# Fitting a minibinder to a DUF1844 protein

A tryptophan, the largest of side chains, sits on the mostly helical surface of our target, a DUF1844 domain-containing protein from Bacillales.

Target sequence: MTNTKDENLAKEHLLDFVGYVLTSTRGLYREPQSYGPMRMIDTLEKALMLLKEQGLEEESLDQIMGILRENRWKVTADPEAYALAIDEAIQHLVTVTLQEKD

The starting minibinder, 89 residues long: SAQELSPEEQEALAKLEKLIPEMSKKDKEEIVDALPDFIIREILWQTVHEEFEDSVSEENLAKVYLLIQNLSKEQFKEVIEFIKELASQ

A model of the two together, with the target as the first chain:
């Protein structure tokens, strides 16, 4: 099995992401459960950036990230508004997925 | 240096040292420099959260969390050096 500079860098970034998820999961055992959505959304944004780094450029994913970032600060201050923003992001992805099937 | 050794910071580093077997060196300042980036950010977050959870709103703590976790590695290094400089005054 051969390794290149690009494969080693991608492996390093994936290991960093795994490390982030592990430490985030562990941290949640010490934190109020209200921090769960905040850490999960940050995890999602990091996963989307890894996909973009690997060459997956999707306008729908950028729109989803935009919705999440614009509403990020409502996670604790206005959870109902934040949940609606998540619903909007989900509906956008579902709509795109159904259009591709046609 | 002795001014870098707050009791809470030392205790947090000791706990995380057990989670990173490859990082068994004993020099506390050099150990911090050798730790993976995601560990240092989590240590900083836990320290900030523990010290300020009773005095800073959850909304503002969430902003600090996201800042800590989303600074570039270069920006984060600058923040850490600035904090070290303040602590030495």
């Amino acid at each position: 099995m051969t390794n290149t500079k690009d494969e080693n860098l991608a492996k390093e970034h994936l290991l960093d992401f795994v490390g982030y998820v592990l430490t985030s999961t562990r941290g949640l055992y010490r934190e109020p459960q209200s921090y769960g959505p905040m850490r999960m959304i940050d995890t999602l944004e990091k996963a989307l950036m890894l996909l973009k780094e690997q060459g997956l450029e999707e306008e729908s994913l950028d729109q989803i990230m935009g919705i999440l970032r614009e509403n990020r600060w409502k996670v604790t201050a206005d959870p109902e508004a934040y949940a609606l923003a998540i619903d909007e992001a989900i509906q956008h992805l579902v709509t795109v997925t159904l259009q591709e099937k046609d | 240096s002795a001014q870098e050794l707050s009791p809470e910071e030392q205790e947090a580093l000791a706990k995380l040292e057990k989670l990173i077997p490859e990082m068994s060196k004993k020099d506390k300042e050099e150990i911090v420099d050798a730790l993976p980036d995601f560990i240092i950010r989590e240590i900083l977050w836990q320290t900030v959260h523990e010290e300020f959870e009773d005095s800073v709103s959850e909304e503002n703590l969430a902003k600090v969390y996201l800042l800590i976790q989303n600074l570039s590695k270069e920006q984060f290094k600058e923040v850490i050096e600035f904090i070290k400089e303040l602590a030495s005054q």

The binder meets the target mainly through its third and fourth helices. Each step mutates the best design so far, called the template. All structures and binding outcomes here are computed, not measured.

## Step 1

We change E to Q at position 58, L to Y at 61 and Y to G at 65. Binder E58 hydrogen-bonds to target S34, L61 grazes target Y35, and Y65 touches target Y20, M38 and R39. This binder is predicted to bind more weakly than the template. No reliable pose emerges, perhaps because glycine removes a ring and loosens helix 4.

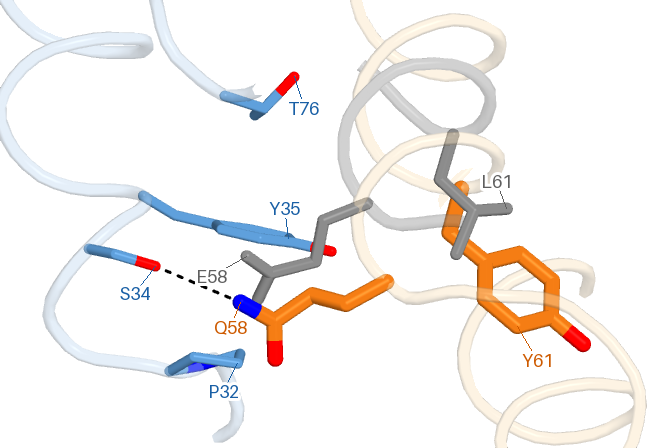
E to Q at 58 and L to Y at 61, with old side chains gray, new ones orange, and target residues including S34 and Y35 blue. Dashes in these pictures mark polar contacts in a single prediction; only those that persist from model to model count as bonds in the text.

## Step 2

Next come E to Y at position 59, which rests on target A77, and L to D at 66, which lies against target D42, R72 and W73. The pair impairs predicted binding. The pose is uncertain, but a carboxylate may sit poorly beside target D42.

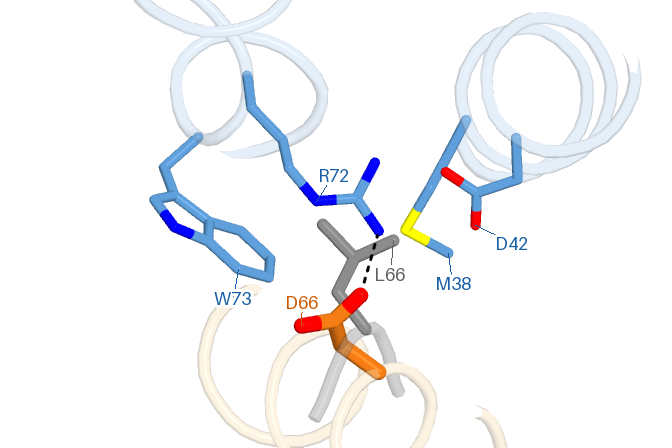
L to D at 66, with target M38, D42, R72 and W73.

## Step 3

Consider E to R at position 59 and L to I at 66, starting from those same contacts. Predicted affinity is lowered. Without a dependable pose, we cannot distinguish the charge reversal from the effect of isoleucine's different branching.

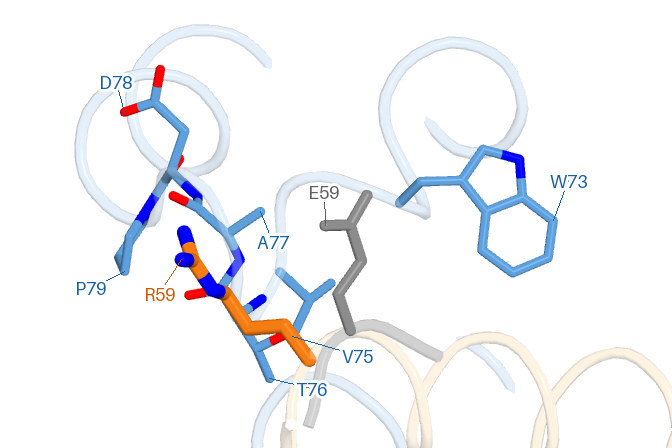
E to R at 59, overlaid on the template pose near target T76 and A77.

## Step 4

We change P to G at position 36, D to E at 37 and E to D at 42. The first two lack steady contacts, while binder E42 touches target T23 and pairs with target R39, close to the like-charged target E31. Modelled binding is superior, and this becomes the template.

The pose shifts. Binder D42 keeps the salt bridge and hydrogen-bonds to target T23 and the S24 backbone. Binder E37 and F38 gain backbone hydrogen bonds with target D16, and the F38 ring moves onto target F17 and Y20. A freer loop or reduced repulsion could be responsible.

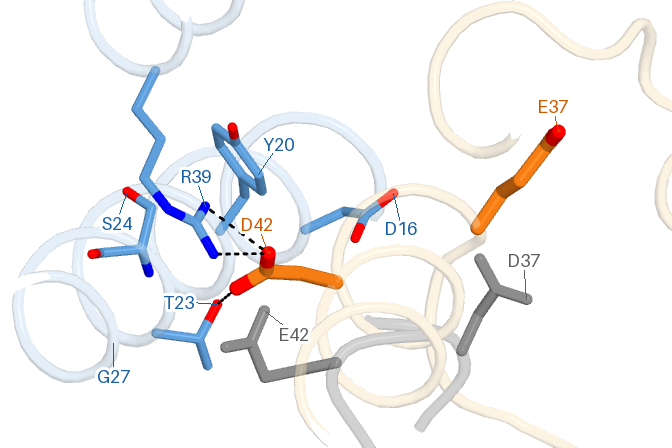
E to D at 42 and D to E at 37, with target D16, T23, S24 and R39.

## Step 5

Now we try E to K at position 53, which skims target R30, and Y to A at 65, which contacts target Y20, M38, R39 and D42. This binder is expected to grip the target far worse. No convincing pose results. As in step 1, losing the ring is a plausible but unisolated cause.

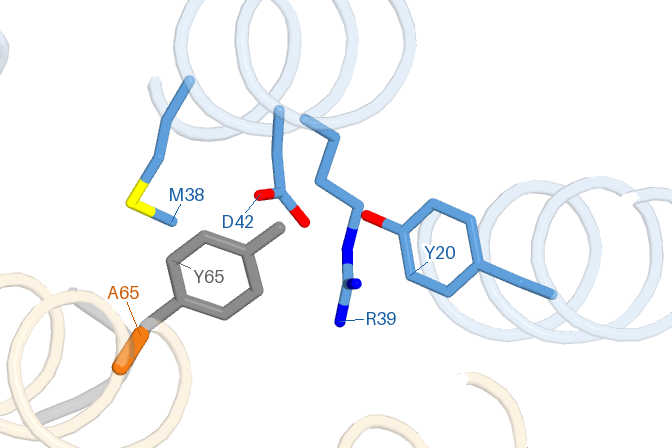
Y to A at 65, with target Y20, M38, R39 and D42.

## Step 6

The single mutation Y to F at position 65 removes a hydroxyl that hydrogen-bonds to target Y20 and D42. Predicted binding improves, and the mutation is kept. The ring still lies against target M38, R39 and D42. Burying a hydroxyl means stripping away its water, and these hydrogen bonds may not repay that cost.

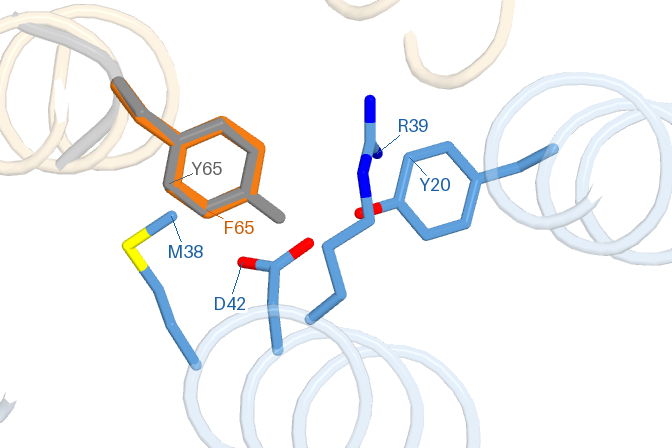
Y to F at 65, with target Y20, M38, R39 and D42.

## Step 7

Three glutamates change: E to Y at position 37, E to L at 58 and E to F at 59. Binder E37 contacts target D16, E58 hydrogen-bonds with target S34 and Y35, and E59 touches target T76. The variant is computed to bind far more weakly than the template. Its placement is unresolved, though leucine's inability to form side-chain hydrogen bonds may contribute.

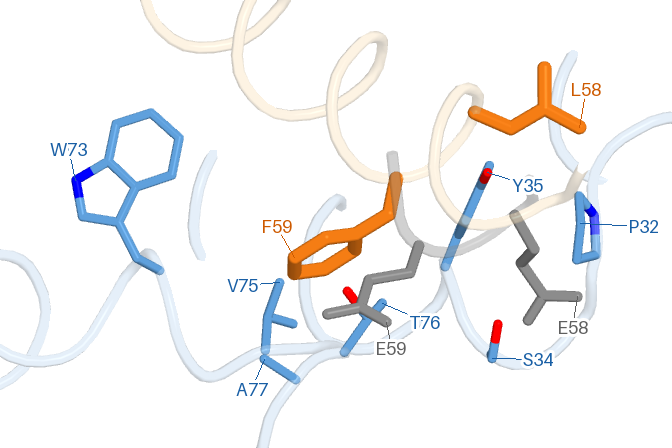
E to L at 58 and E to F at 59, overlaid on the template pose near target S34, Y35 and T76.

## Step 8

We change W to L at position 45, E to W at 53 and Q to N at 69. Binder W45 hydrogen-bonds to target E31 and leans on target Y35, E53 brushes target R30, and Q69 hydrogen-bonds to target K46. Together they severely impair predicted binding. There is no trustworthy pose, but leucine lacks the indole's broad face and NH donor, which may matter.

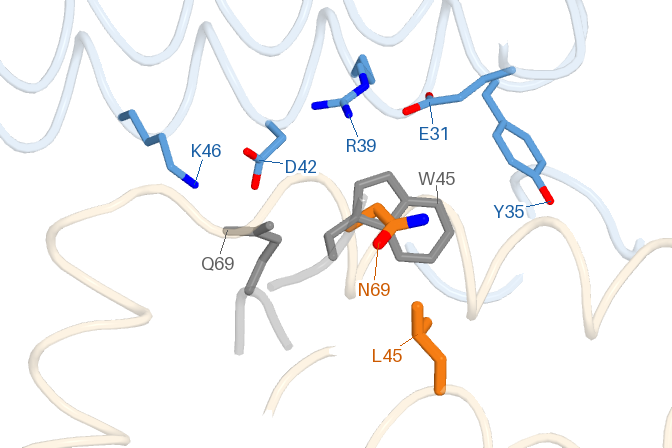
Q to N at 69 and W to L at 45, overlaid on the template pose near target E31, Y35 and K46.

## Step 9

Consider D to E at position 42 and Q to D at 46. Both old residues hydrogen-bond with target T23. Computed affinity is lowered. Those bonds disappear, and binder E42 approaches the acidic target E31. A new salt bridge from binder D46 to target R30 apparently cannot compensate.

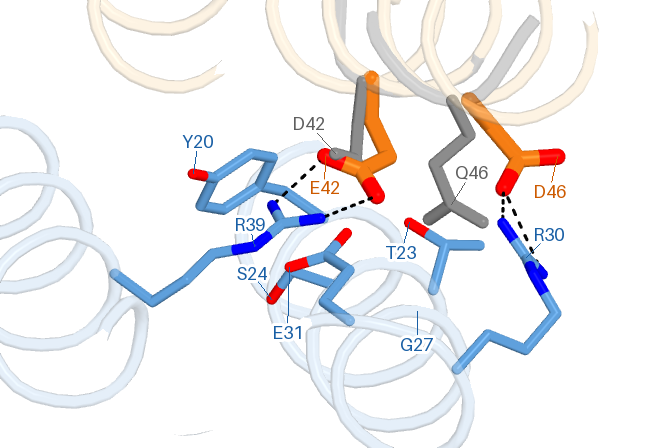
D to E at 42 and Q to D at 46, with target T23, R30, E31 and R39.

## Step 10

We pair L to K at position 35, a loop site without steady contacts, with H to F at 49, which touches target E31. Predicted binding is far superior, and both enter the template.

Binder F49 spreads across target R30, E31, P32 and Y35, while E8, E9 and A12 of binder helix 1 reach target W73. Binder K35 makes no steady contact, so the larger, nonpolar ring is the likelier cause, although it is not tested alone.

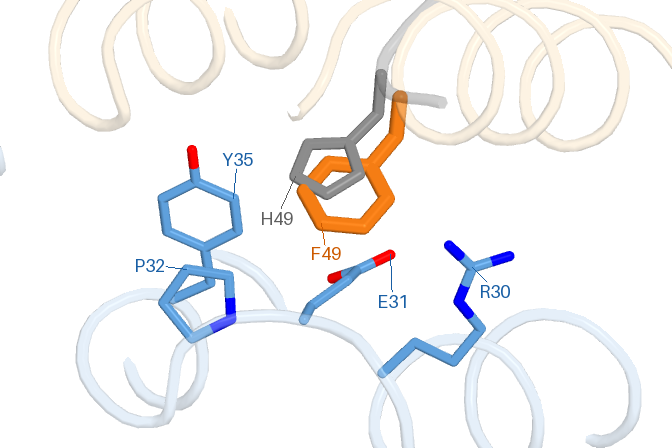
H to F at 49, with target R30, E31, P32 and Y35.

## Step 11

Two charges reverse: E to R at position 58, which contacts target P32, S34 and Y35, and K to E at 63, which rests on target W73. The modelled grip is far worse. No pose is credible. Arginine may be unable to replace glutamate as a hydrogen-bond acceptor, and glutamate may suit an aromatic face less than lysine does.

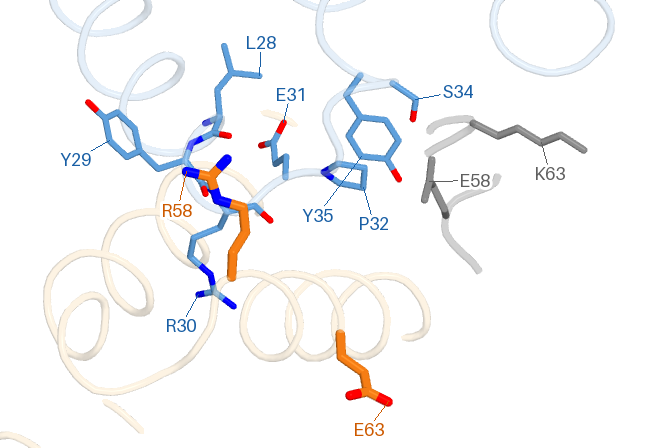
E to R at 58 and K to E at 63, overlaid on the template pose with target P32, S34 and Y35.

## Step 12

We try I to L at position 39, which sits against target D16 and G19. Predicted binding holds about steady, and the template keeps isoleucine. Leucine touches target G19 and T23 and retains the backbone hydrogen bond with target D16, suggesting that either shape fits.

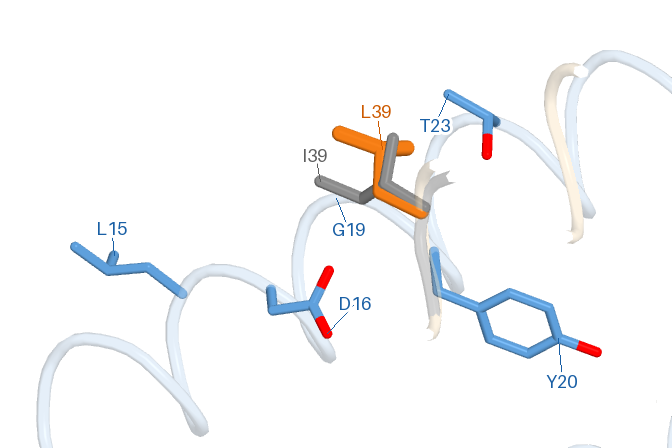
I to L at 39, with target D16, G19 and T23.

## Step 13

Three side chains grow: A to M at position 62, L to F at 66 and N to F at 70. Binder A62 meets target Y35 and M38, L66 meets target M38, R72, W73 and V75, and N70 hydrogen-bonds to target R72. This binder is predicted to bind more weakly. Binder M62 reaches more of the target, but F70 loses the hydrogen bond and F66 leaves target V75. The extra bulk may disturb how the helix sits.

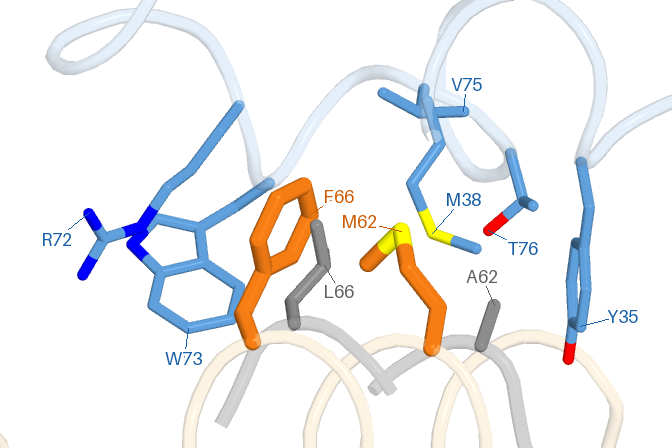
A to M at 62 and L to F at 66, with target Y35, M38, W73 and V75.

## Step 14

We change E to A at position 37, which has a backbone hydrogen bond with target D16, and L to M at 67, which grazes target W73. The pair impairs modelled binding. The backbone bond survives. Binder M67 settles on target W73 while binder helix 1 loses its contacts there, possibly a poor exchange.

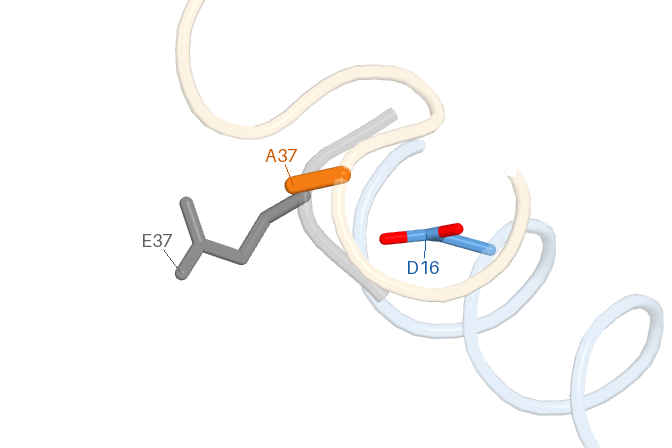
E to A at 37, with target D16.

## Step 15

Consider three reversions: G to P at position 36, D to E at 42 and F to Y at 65. Binder G36 skims target D16, binder D42 bonds with target T23 and R39, and F65 covers target M38, R39 and D42. Predicted affinity is greatly lowered. Binder P36 rests on target D16, Y65 regains hydrogen bonds, and E42 nears target E31. Step 6 suggests the hydroxyl accounts for some of the loss.

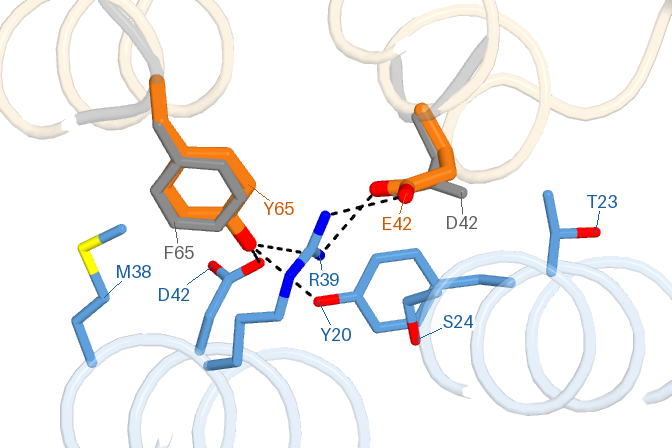
D to E at 42 and F to Y at 65, with target Y20, T23, R39 and D42.

## Step 16

We change K to L at position 15, D to E at 42 and Q to N at 69. Binder K15 has no steady contact, binder D42 bonds with target T23 and R39, and Q69 contacts target D42 and K46. Predicted binding is superior, and all three are kept.

Binder N69 keeps the same partners, L15 makes no steady contact, and E42 retains the salt bridge but again nears target E31. These contacts do not explain the gain. The result does caution against blaming binder E42 or N69 alone for earlier losses.

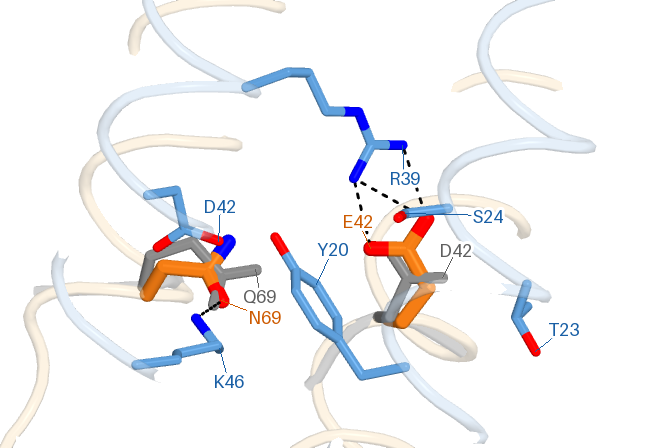
D to E at 42 and Q to N at 69, with target T23, R39, D42 and K46.

## What this target wants

The step 16 design is the overall best, with far stronger predicted binding than the start. It carries L15, K35, G36, E37, F49, F65 and N69, with position 42 back to glutamate.

Final sequence: SAQELSPEEQEALALLEKLIPEMSKKDKEEIVDAKGEFIIREILWQTVFEEFEDSVSEENLAKVFLLINNLSKEQFKEVIEFIKELASQ

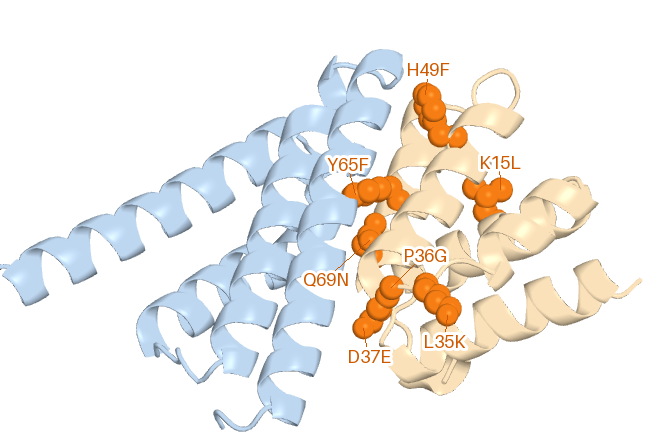
The final complex, with the target pale blue, the binder pale orange, and side chains that differ from the start as orange spheres.

The predictions favor phenylalanine at binder position 65, against target M38 and R39, and probably at 49, against target P32 and Y35. Two more binder rings flank these: F38 on target F17 and Y20, and W45 on target E31 and Y35. Position 39 accepts isoleucine or leucine.

The favored designs also keep polar anchors: either acid at binder position 42 for target R39, glutamate at 58 for target S34, and amides at 69 and 70 for target K46 and R72. Backbone hydrogen bonds join the start of binder helix 3 to target D16.

The predictions disfavor a hydroxyl on the ring at 65. More tentatively, since these mutations come in groups, they argue against removing the rings at 45 or 65, replacing binder E58 or L66, enlarging 62 and 70, or disturbing the contacts around target W73.